Engineer: A phenylalanine in one of the target's loops sits right against the binder. The target is an HTH araC/xylS-type domain-containing protein from Belliella, possibly just one domain of it, and the binder is a 63-residue minibinder.

Target: MHFIKNIYRFISNSKKKNLAKELKYLLEEEFVYTYPEFSLEFLEQKTGADQNLINQMLISEYQQSFYQLTRRMRINCLKKMVKKATEDTSLNEYLSLCGYADTEAMIRDLKIETGLDFEEFCRYSKDLNDRVGGDV

Starting binder: MSEEFKELLKKYSVDGKASPILLAFADFLYDSKPLQKYSEDEKAKIIVDEYNKRMGLDTSSNQ

This is the structural model for those sequences.
């Protein structure tokens, strides 16, 4: 997309700043990526901006496209919850809390973001929670 | 999050318990800006209601 083409879309810098601010609030403060209904259409409805502009703003602000950013934020949400949980839990208990409709999607995204399968991920998170694991 | 807040979560949960998953979810949401305007009791109810909705635990408002 050339700069001249963006000028012809008549989008001011002030409008772009407002959209970026709104997107950051939705993502960073309302955690809308954890909603199972979360989508580009969801963001389009909330902000009034078209999907191409939203994706451009996400790349500008986060250096990631919508799908990459969603995956990263959802898996980070999973990390925080598993780290906080003091007992062994199953993946199924986190699905809808992180915005996933099915287990295979979450497992795939976890592998992409962390390089770990779920069992490895739980061991890593359990080690962090179990700081007293030293037998001194 | 405080032990008093954990008791509030138990108050609104369907089984009277705050499971490890509910506690983790609550900790994730507790300091979010949308919740800052609510009292501790209102926060606990909002969090438990959202948890129940997402977990498929009856969406009726009996509590």
């Amino acid at each position: 997309m050339h700069f001249i083409k963006n000028i012809y879309r008549f989008i001011s810098n002030s409008k772009k700043k407002n959209l970026a601010k709104e997107l950051k609030y939705l993502l960073e403060e309302e955690f809308v990526y954890t909603y199972p209904e979360f989508s580009l259409e969801f963001l389009e409805q909330k902000t009034g901006a078209d999907q191409n502009l939203i994706n451009q703003m996400l790349i500008s602000e986060y250096q990631q496209s919508f799908y990459q950013l969603t995956r990263r934020m959802r898996i980070n949400c999973l990390k925080k919850m598993v780290k906080k949980a003091t007992e062994d839990t199953s993946l199924n208990e986190y699905l809808s809390l992180c915005g996933y409709a099915d287990t295979e999607a979450m497992i795939r995204d976890l592998k992409i973001e962390t390089g770990l399968d779920f069992e490895e991920f739980c061991r890593y998170s359990k080690d962090l929670n179990d700081r007293v694991g030293g037998d001194v | 999050m405080s032990e008093e807040f954990k008791e509030l979560l138990k108050k609104y949960s369907v089984d009277g318990k705050a499971s490890p998953i509910l506690l983790a979810f609550a900790d994730f949401l507790y300091d979010s800006k949308p919740l800052q305007k609510y009292s501790e009791d209102e926060k606990a109810k909002i969090i438990v209601d959202e948890y129940n909705k997402r977990m498929g635990l009856d969406t009726s408002s009996n509590q």

How do they meet?

Analyst: That residue is the target's Phe31. The binder's second helix runs from target Ala85 past Met81 to Phe31, the following loop meets target Glu29 and Glu30, and the third helix lies against target Ser96 and Leu97. Every structure here is computed, and every gain, loss or tie is an estimate, not a measurement.

Engineer: What happens with Pro20 to Asp and Phe25 to Val, in the binder's second helix?

Analyst: Predicted affinity falls sharply, and no reliable complex emerges. Pro20 rests on target Ala85 and Glu87, and Phe25 on target Met81 and Leu97. Adding charge beside a glutamate or shrinking a hydrophobic contact could each be responsible.

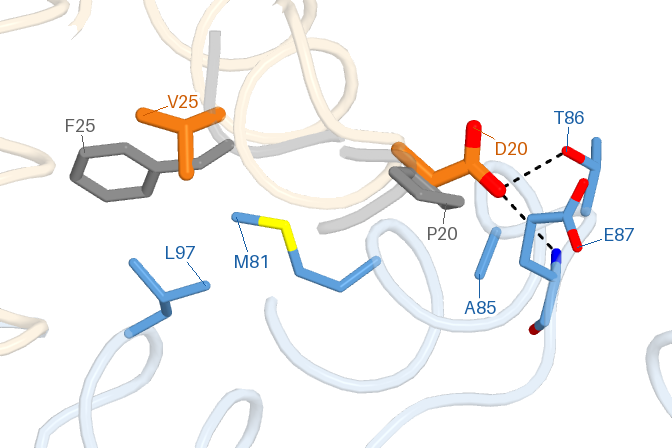
Pro20 to Asp and Phe25 to Val near target Met81, Ala85, Glu87 and Leu97, with old side chains gray, new ones orange and target residues blue. These views use one predicted model apiece and draw its polar contacts as dashes; the text goes by what most predictions agree on, which may be fewer bonds.

Engineer: And Ile21 to Val, with Arg54 to Trp in the third helix?

Analyst: Predicted affinity drops steeply, leaving the binding mode uncertain. Ile21 contacts target Thr89, Glu93 and Tyr94. Arg54 hydrogen-bonds to the target backbone at Thr34 and Leu97, an arrangement tryptophan probably cannot reproduce.

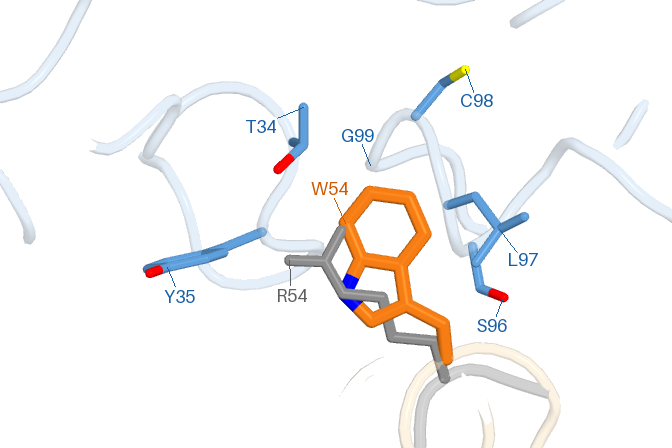
Arg54 to Trp, overlaid on the earlier pose, near target Thr34, Tyr35, Ser96 and Leu97.

Engineer: What about Ser32 to Asn in the loop, with Met55 to Arg in the third helix?

Analyst: Predicted affinity rises, and this becomes the working design. Asn32 keeps serine's contact with target Phe31 and adds a hydrogen bond to the target's Glu30 backbone. Met55 lay against target Glu93 and Leu97; arginine gives up the latter but forms a salt bridge with the glutamate. Binder Lys33 and Asp58 also gain hydrogen bonds, to target Glu29 and Ser96 respectively. Both mutations plausibly suit their polar surroundings.

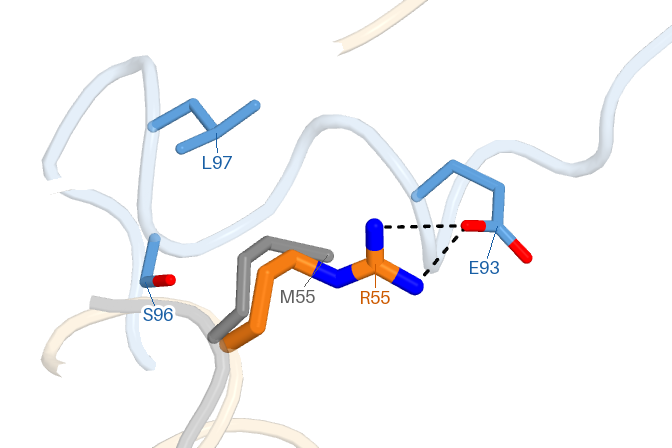
Met55 to Arg beside target Glu93, Ser96 and Leu97.

Engineer: On that background, Leu29 to His in the second helix and Pro34 to Lys in the loop?

Analyst: Predicted affinity rises, so both mutations join the working design. Histidine settles against target Phe31, which leucine only grazed. Lys34 touches target Glu30 as proline did, and binder Arg55 now reaches target Leu97. Ring packing or a positive charge near an acidic patch may explain the gain.

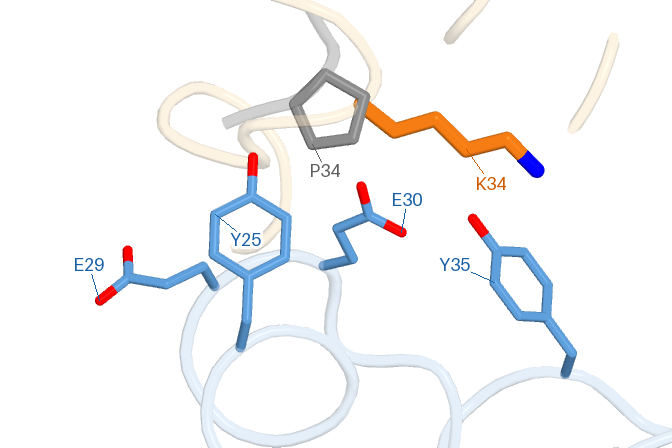
Pro34 to Lys near target Tyr25, Glu29, Glu30 and Tyr35.

Engineer: How does Asp27 to Pro with Lys33 to Glu fare?

Analyst: There is a large fall in predicted affinity, with no dependable pose. Asp27 forms a salt bridge with target Lys84; proline cannot, and may distort the second helix. Lys33 lies against target Tyr25 and Glu29, where a glutamate could be repelled.

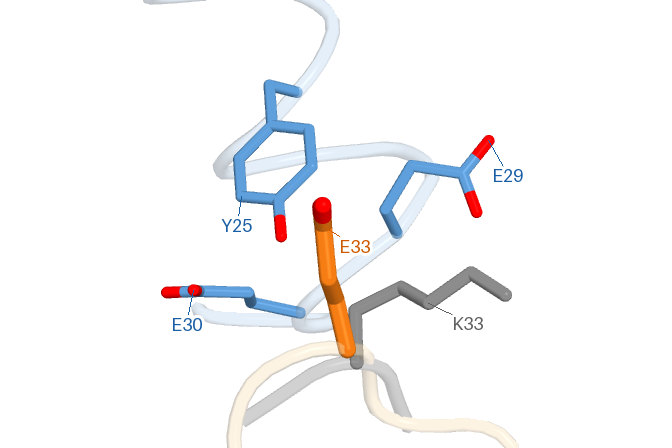
Lys33 to Glu, overlaid on the earlier pose, near target Tyr25, Glu29 and Glu30.

Engineer: Suppose Lys33 to Glu comes with Arg54 to Met?

Analyst: Predicted affinity again falls far, and the binder cannot be placed with confidence. Besides the charge reversal near target Glu29, methionine cannot supply arginine's side-chain hydrogen bonds, which in the working design reach the target backbone at Thr34, Ser96 and Leu97.

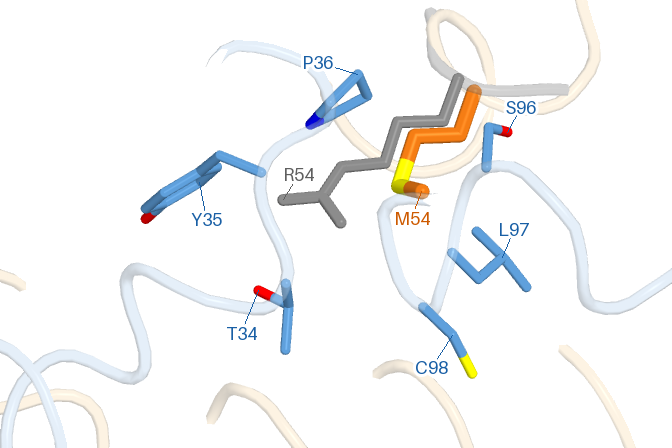
Arg54 to Met, overlaid on the earlier pose, near target Thr34, Ser96 and Leu97.

Engineer: What of Arg54 to Tyr and Asp58 to Phe, both in the third helix?

Analyst: Predicted affinity falls. Tyr54 touches target Tyr35, Pro36 and Ser96 and hydrogen-bonds to Glu37, but arginine's bonds to the target backbone disappear. Phe58 trades aspartate's hydrogen bonds with target Ser96 for packing there and on Ala101. Binder Arg55 also loses its salt bridge. The new contacts apparently don't repay these losses.

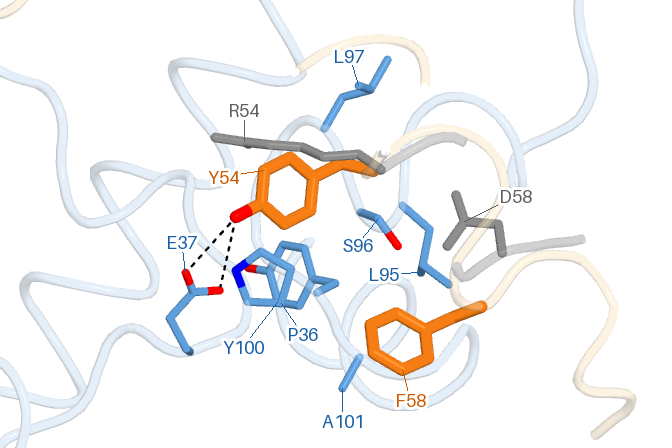
Arg54 to Tyr and Asp58 to Phe near target Pro36, Glu37, Ser96 and Ala101.

Engineer: And Glu50 to Arg with Arg54 to Leu, along the same helix?

Analyst: This mutant's predicted affinity falls too. Arg50 reaches target Tyr35, whereas glutamate had no lasting contact. Leu54 sits against target Pro36, Ser96 and Leu97 without hydrogen bonding. An arginine one turn away seems unable to take over that job.

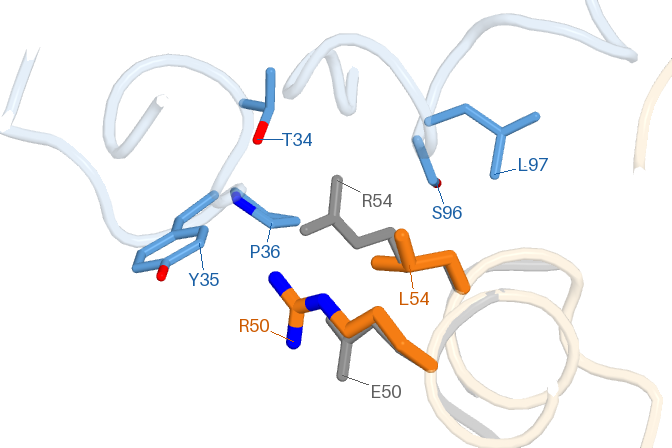
Glu50 to Arg and Arg54 to Leu near target Tyr35, Pro36, Ser96 and Leu97.

Engineer: What do Ala24 to Tyr and Asp27 to Tyr do in the second helix?

Analyst: Predicted affinity plunges, and no convincing complex forms. Ala24 fits against target Met81 and Lys84, probably with little room for a ring, while Tyr27 cannot keep aspartate's salt bridge to that lysine.

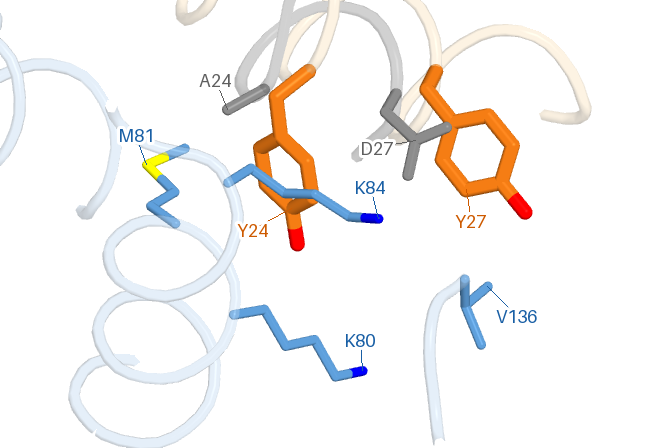
Ala24 to Tyr and Asp27 to Tyr near target Lys80, Met81 and Lys84.

Engineer: How about Phe28 to Tyr with Lys33 to Arg?

Analyst: Predicted affinity holds about level, and the working design stays. Tyr28 keeps phenylalanine's packing on target Phe31, Cys77 and Lys80, loses Thr34, and now meets Tyr33 through a hydrogen bond. Arg33 retains lysine's contacts and adds a salt bridge to target Glu29. Preserving ring and charge appears tolerated, though the extra bonds bring no clear gain.

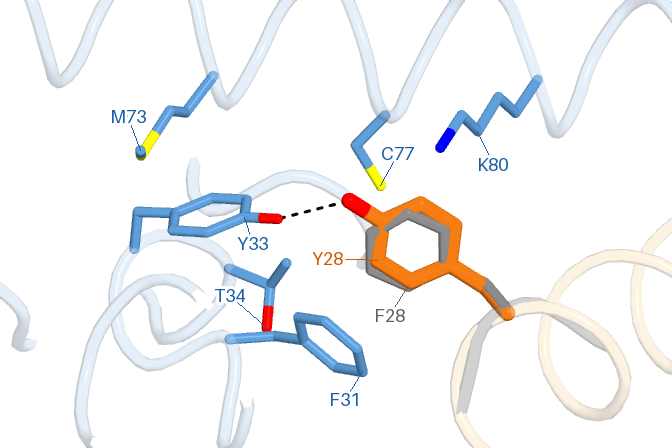
Phe28 to Tyr among target Phe31, Tyr33, Cys77 and Lys80.

Engineer: What follows from Pro20 to Ala and Asn32 to Tyr?

Analyst: A steep fall in predicted affinity. Proline touches target Ala85 and Thr86 in the working design; alanine reaches only Ala85. Tyr32 keeps asparagine's contacts and binder Lys34 gains a salt bridge to target Glu30, but binder His29 leaves target Phe31, and binder Lys33 and Arg54 each lose a hydrogen bond. The interface may be shifting, though these changes only partly explain so large a drop.

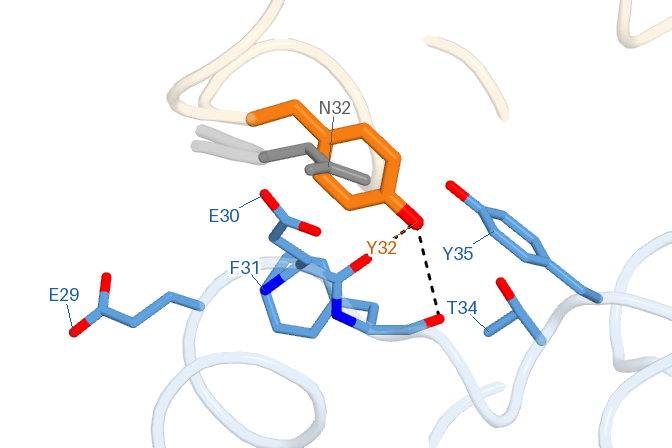
Asn32 to Tyr near target Glu29, Glu30 and Phe31.

Engineer: And Ile21 to Trp together with Arg55 to His?

Analyst: Predicted affinity falls. Tryptophan leaves target Thr89 and Glu93, spreads over a broader patch including Met81, Leu91, Tyr94 and Leu97, and hydrogen-bonds to Asp88. His55 hydrogen-bonds to target Tyr94 but lacks arginine's salt bridge with Glu93. Broader contact need not mean a better fit, although the lost charge pair could equally be the cause.

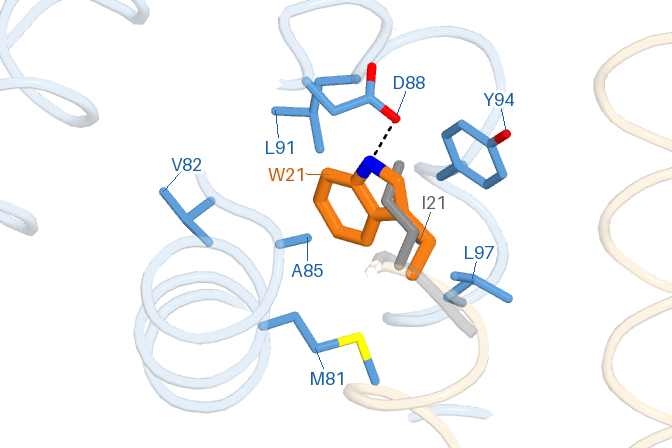
Ile21 to Trp among target Met81, Asp88, Leu91, Tyr94 and Leu97.

Engineer: What about Asp27 to Glu with Arg54 to Thr?

Analyst: Predicted affinity falls a long way. Glu27 still touches target Lys84, but the salt bridge is gone despite the unchanged charge. Thr54 keeps its own backbone's bond to target Ser96, yet seems too short for arginine's side-chain bonds. Binder Asp58 also loses its hold on the target's Ser96 backbone.

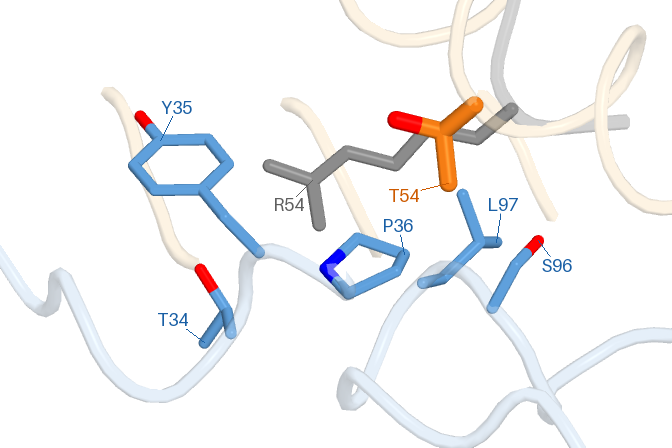
Arg54 to Thr near target Thr34, Ser96 and Leu97.

Engineer: How do Lys34 to Phe and Arg54 to Lys compare with the working design?

Analyst: Predicted affinity drops heavily. Phe34 gives up lysine's contact with target Glu30 and only brushes Tyr25 and Glu29. Lys54 still hydrogen-bonds to target Thr34, but no longer to the Ser96 and Leu97 backbone. Arginine's branched tip may bridge these segments in a way a single amino group cannot, though the loop mutation clouds the comparison.

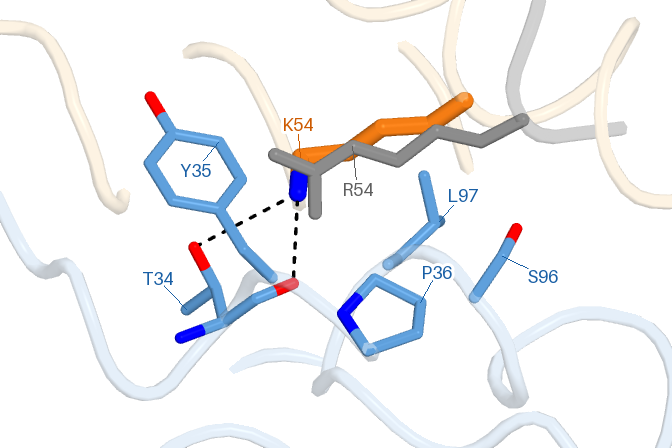
Arg54 to Lys near target Thr34, Tyr35, Ser96 and Leu97.

Engineer: And Ala24 to Val with Asn32 to Ser?

Analyst: Predicted affinity falls sharply, without a trustworthy pose. Valine may crowd target Met81 and Lys84, as tyrosine might have. Serine at 32 previously lacked asparagine's bond to the target's Glu30 backbone, but the starting design did dock with it, which casts some suspicion on valine.

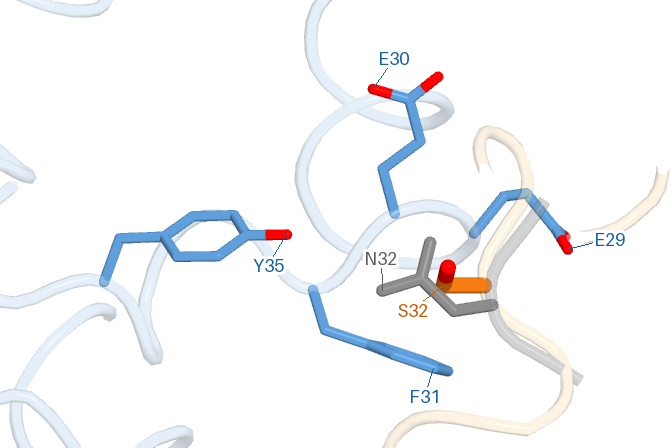
Asn32 to Ser, overlaid on the earlier pose, near target Glu30 and Phe31.

Engineer: What happens with Phe28 to Leu and Asn32 to Arg?

Analyst: The fall in predicted affinity is large. Leucine only skims target Phe31, Thr34, Cys77 and Lys80, where the ring sat snugly, and binder His29 loses target Phe31. Arg32 swaps asparagine's hydrogen bond for a salt bridge to target Glu30 and a hydrogen bond to Tyr35. Those polar gains seemingly cannot offset the looser packing.

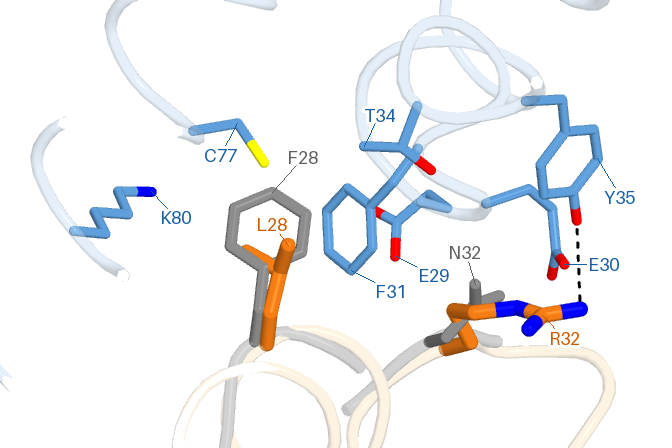
Phe28 to Leu and Asn32 to Arg near target Glu30, Phe31, Tyr35, Cys77 and Lys80.

Engineer: What of Phe25 to Val with Tyr51 to His?

Analyst: Predicted affinity tumbles, and the pose is unresolved. Both original rings, from the second and third helices, press on target Leu97, and Phe25 also covers Met81. Smaller replacements probably leave that hydrophobic patch poorly covered.

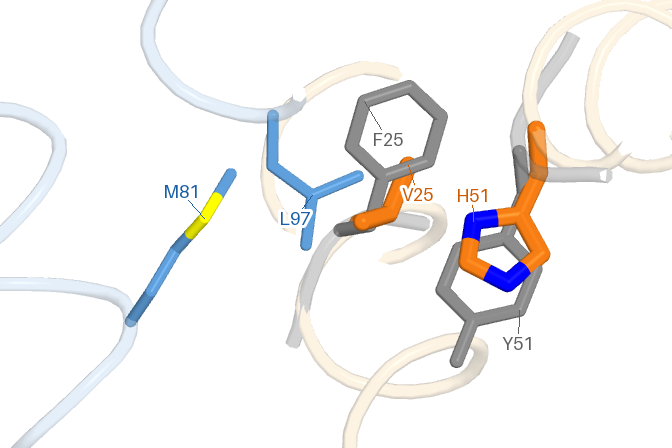
Phe25 to Val and Tyr51 to His near target Met81 and Leu97.

Engineer: And Ile21 to Val with Asp58 to Met?

Analyst: Predicted affinity is essentially unchanged, so neither is carried forward. Valine keeps isoleucine's contacts with target Thr89, Glu93 and Tyr94, suggesting that Trp54 drove the earlier drop involving Val21. Met58 loses aspartate's hydrogen bonds to target Ser96, and binder Arg55 exchanges its salt bridge for a bond to the target's Glu93 backbone. Neither lost interaction looks indispensable.

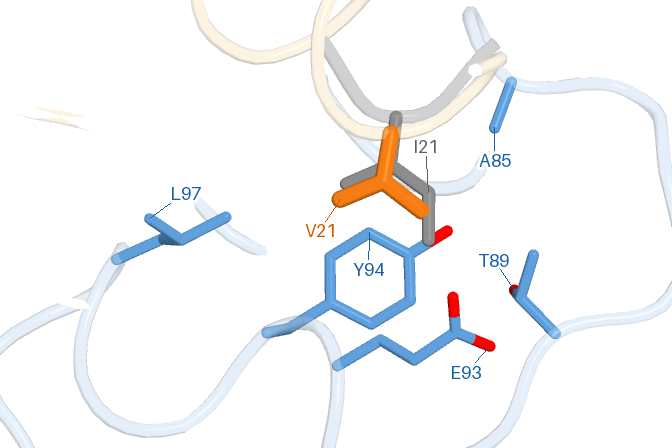
Ile21 to Val near target Thr89, Glu93 and Tyr94.

Engineer: How does Ile21 to Phe with Arg55 to Pro come out?

Analyst: Predicted affinity falls steeply. Phe21 keeps target Glu93 and Tyr94 but loses Thr89. Pro55 abandons target Glu93 and Leu97 for Pro36 and Ser96, and binder Asp58 loses its hydrogen bonds. Proline may be distorting the third helix, though the new ring could contribute.

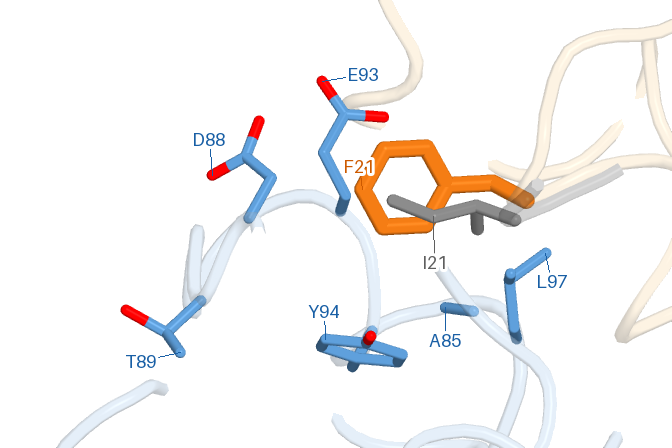
Ile21 to Phe near target Thr89, Glu93 and Tyr94.

Engineer: Which design is best overall?

Analyst: The working design, carrying Leu29 to His, Ser32 to Asn, Pro34 to Lys and Met55 to Arg. Its predicted affinity is far above the start's, and its interface is modelled with confidence.

Final binder: MSEEFKELLKKYSVDGKASPILLAFADFHYDNKKLQKYSEDEKAKIIVDEYNKRRGLDTSSNQ

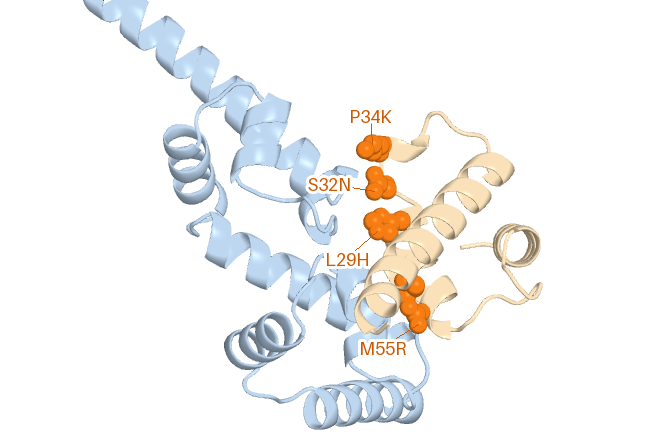
The final complex, with the target pale blue, the binder pale orange and side chains that differ from the start as orange spheres.

Engineer: So what does this target want from a binder?

Analyst: The mutations come in pairs, so individual preferences are inferences. The predictions favor a hydrophobic center: binder Phe25 and Tyr51 over target Leu97, and phenylalanine or tyrosine at 28 between target Phe31, Cys77 and Lys80. Beside these, they favor keeping Pro20, isoleucine or valine at 21, a small Ala24, and Asp27 facing target Lys84.

They also favor arginine at binder position 54, bonding to the target backbone at Thr34, Ser96 and Leu97; every mutant replacing it has lower predicted affinity. Binder His29 and Asn32 suit target Phe31 and Glu30, while positive side chains at 33, 34 and 55 suit target Glu29, Glu30 and Glu93. Position 58 appears more forgiving.

The predictions argue against shrinking the central rings, adding bulk at 21 or 24, putting an acid at 33, or introducing proline at the helical positions 27 and 55.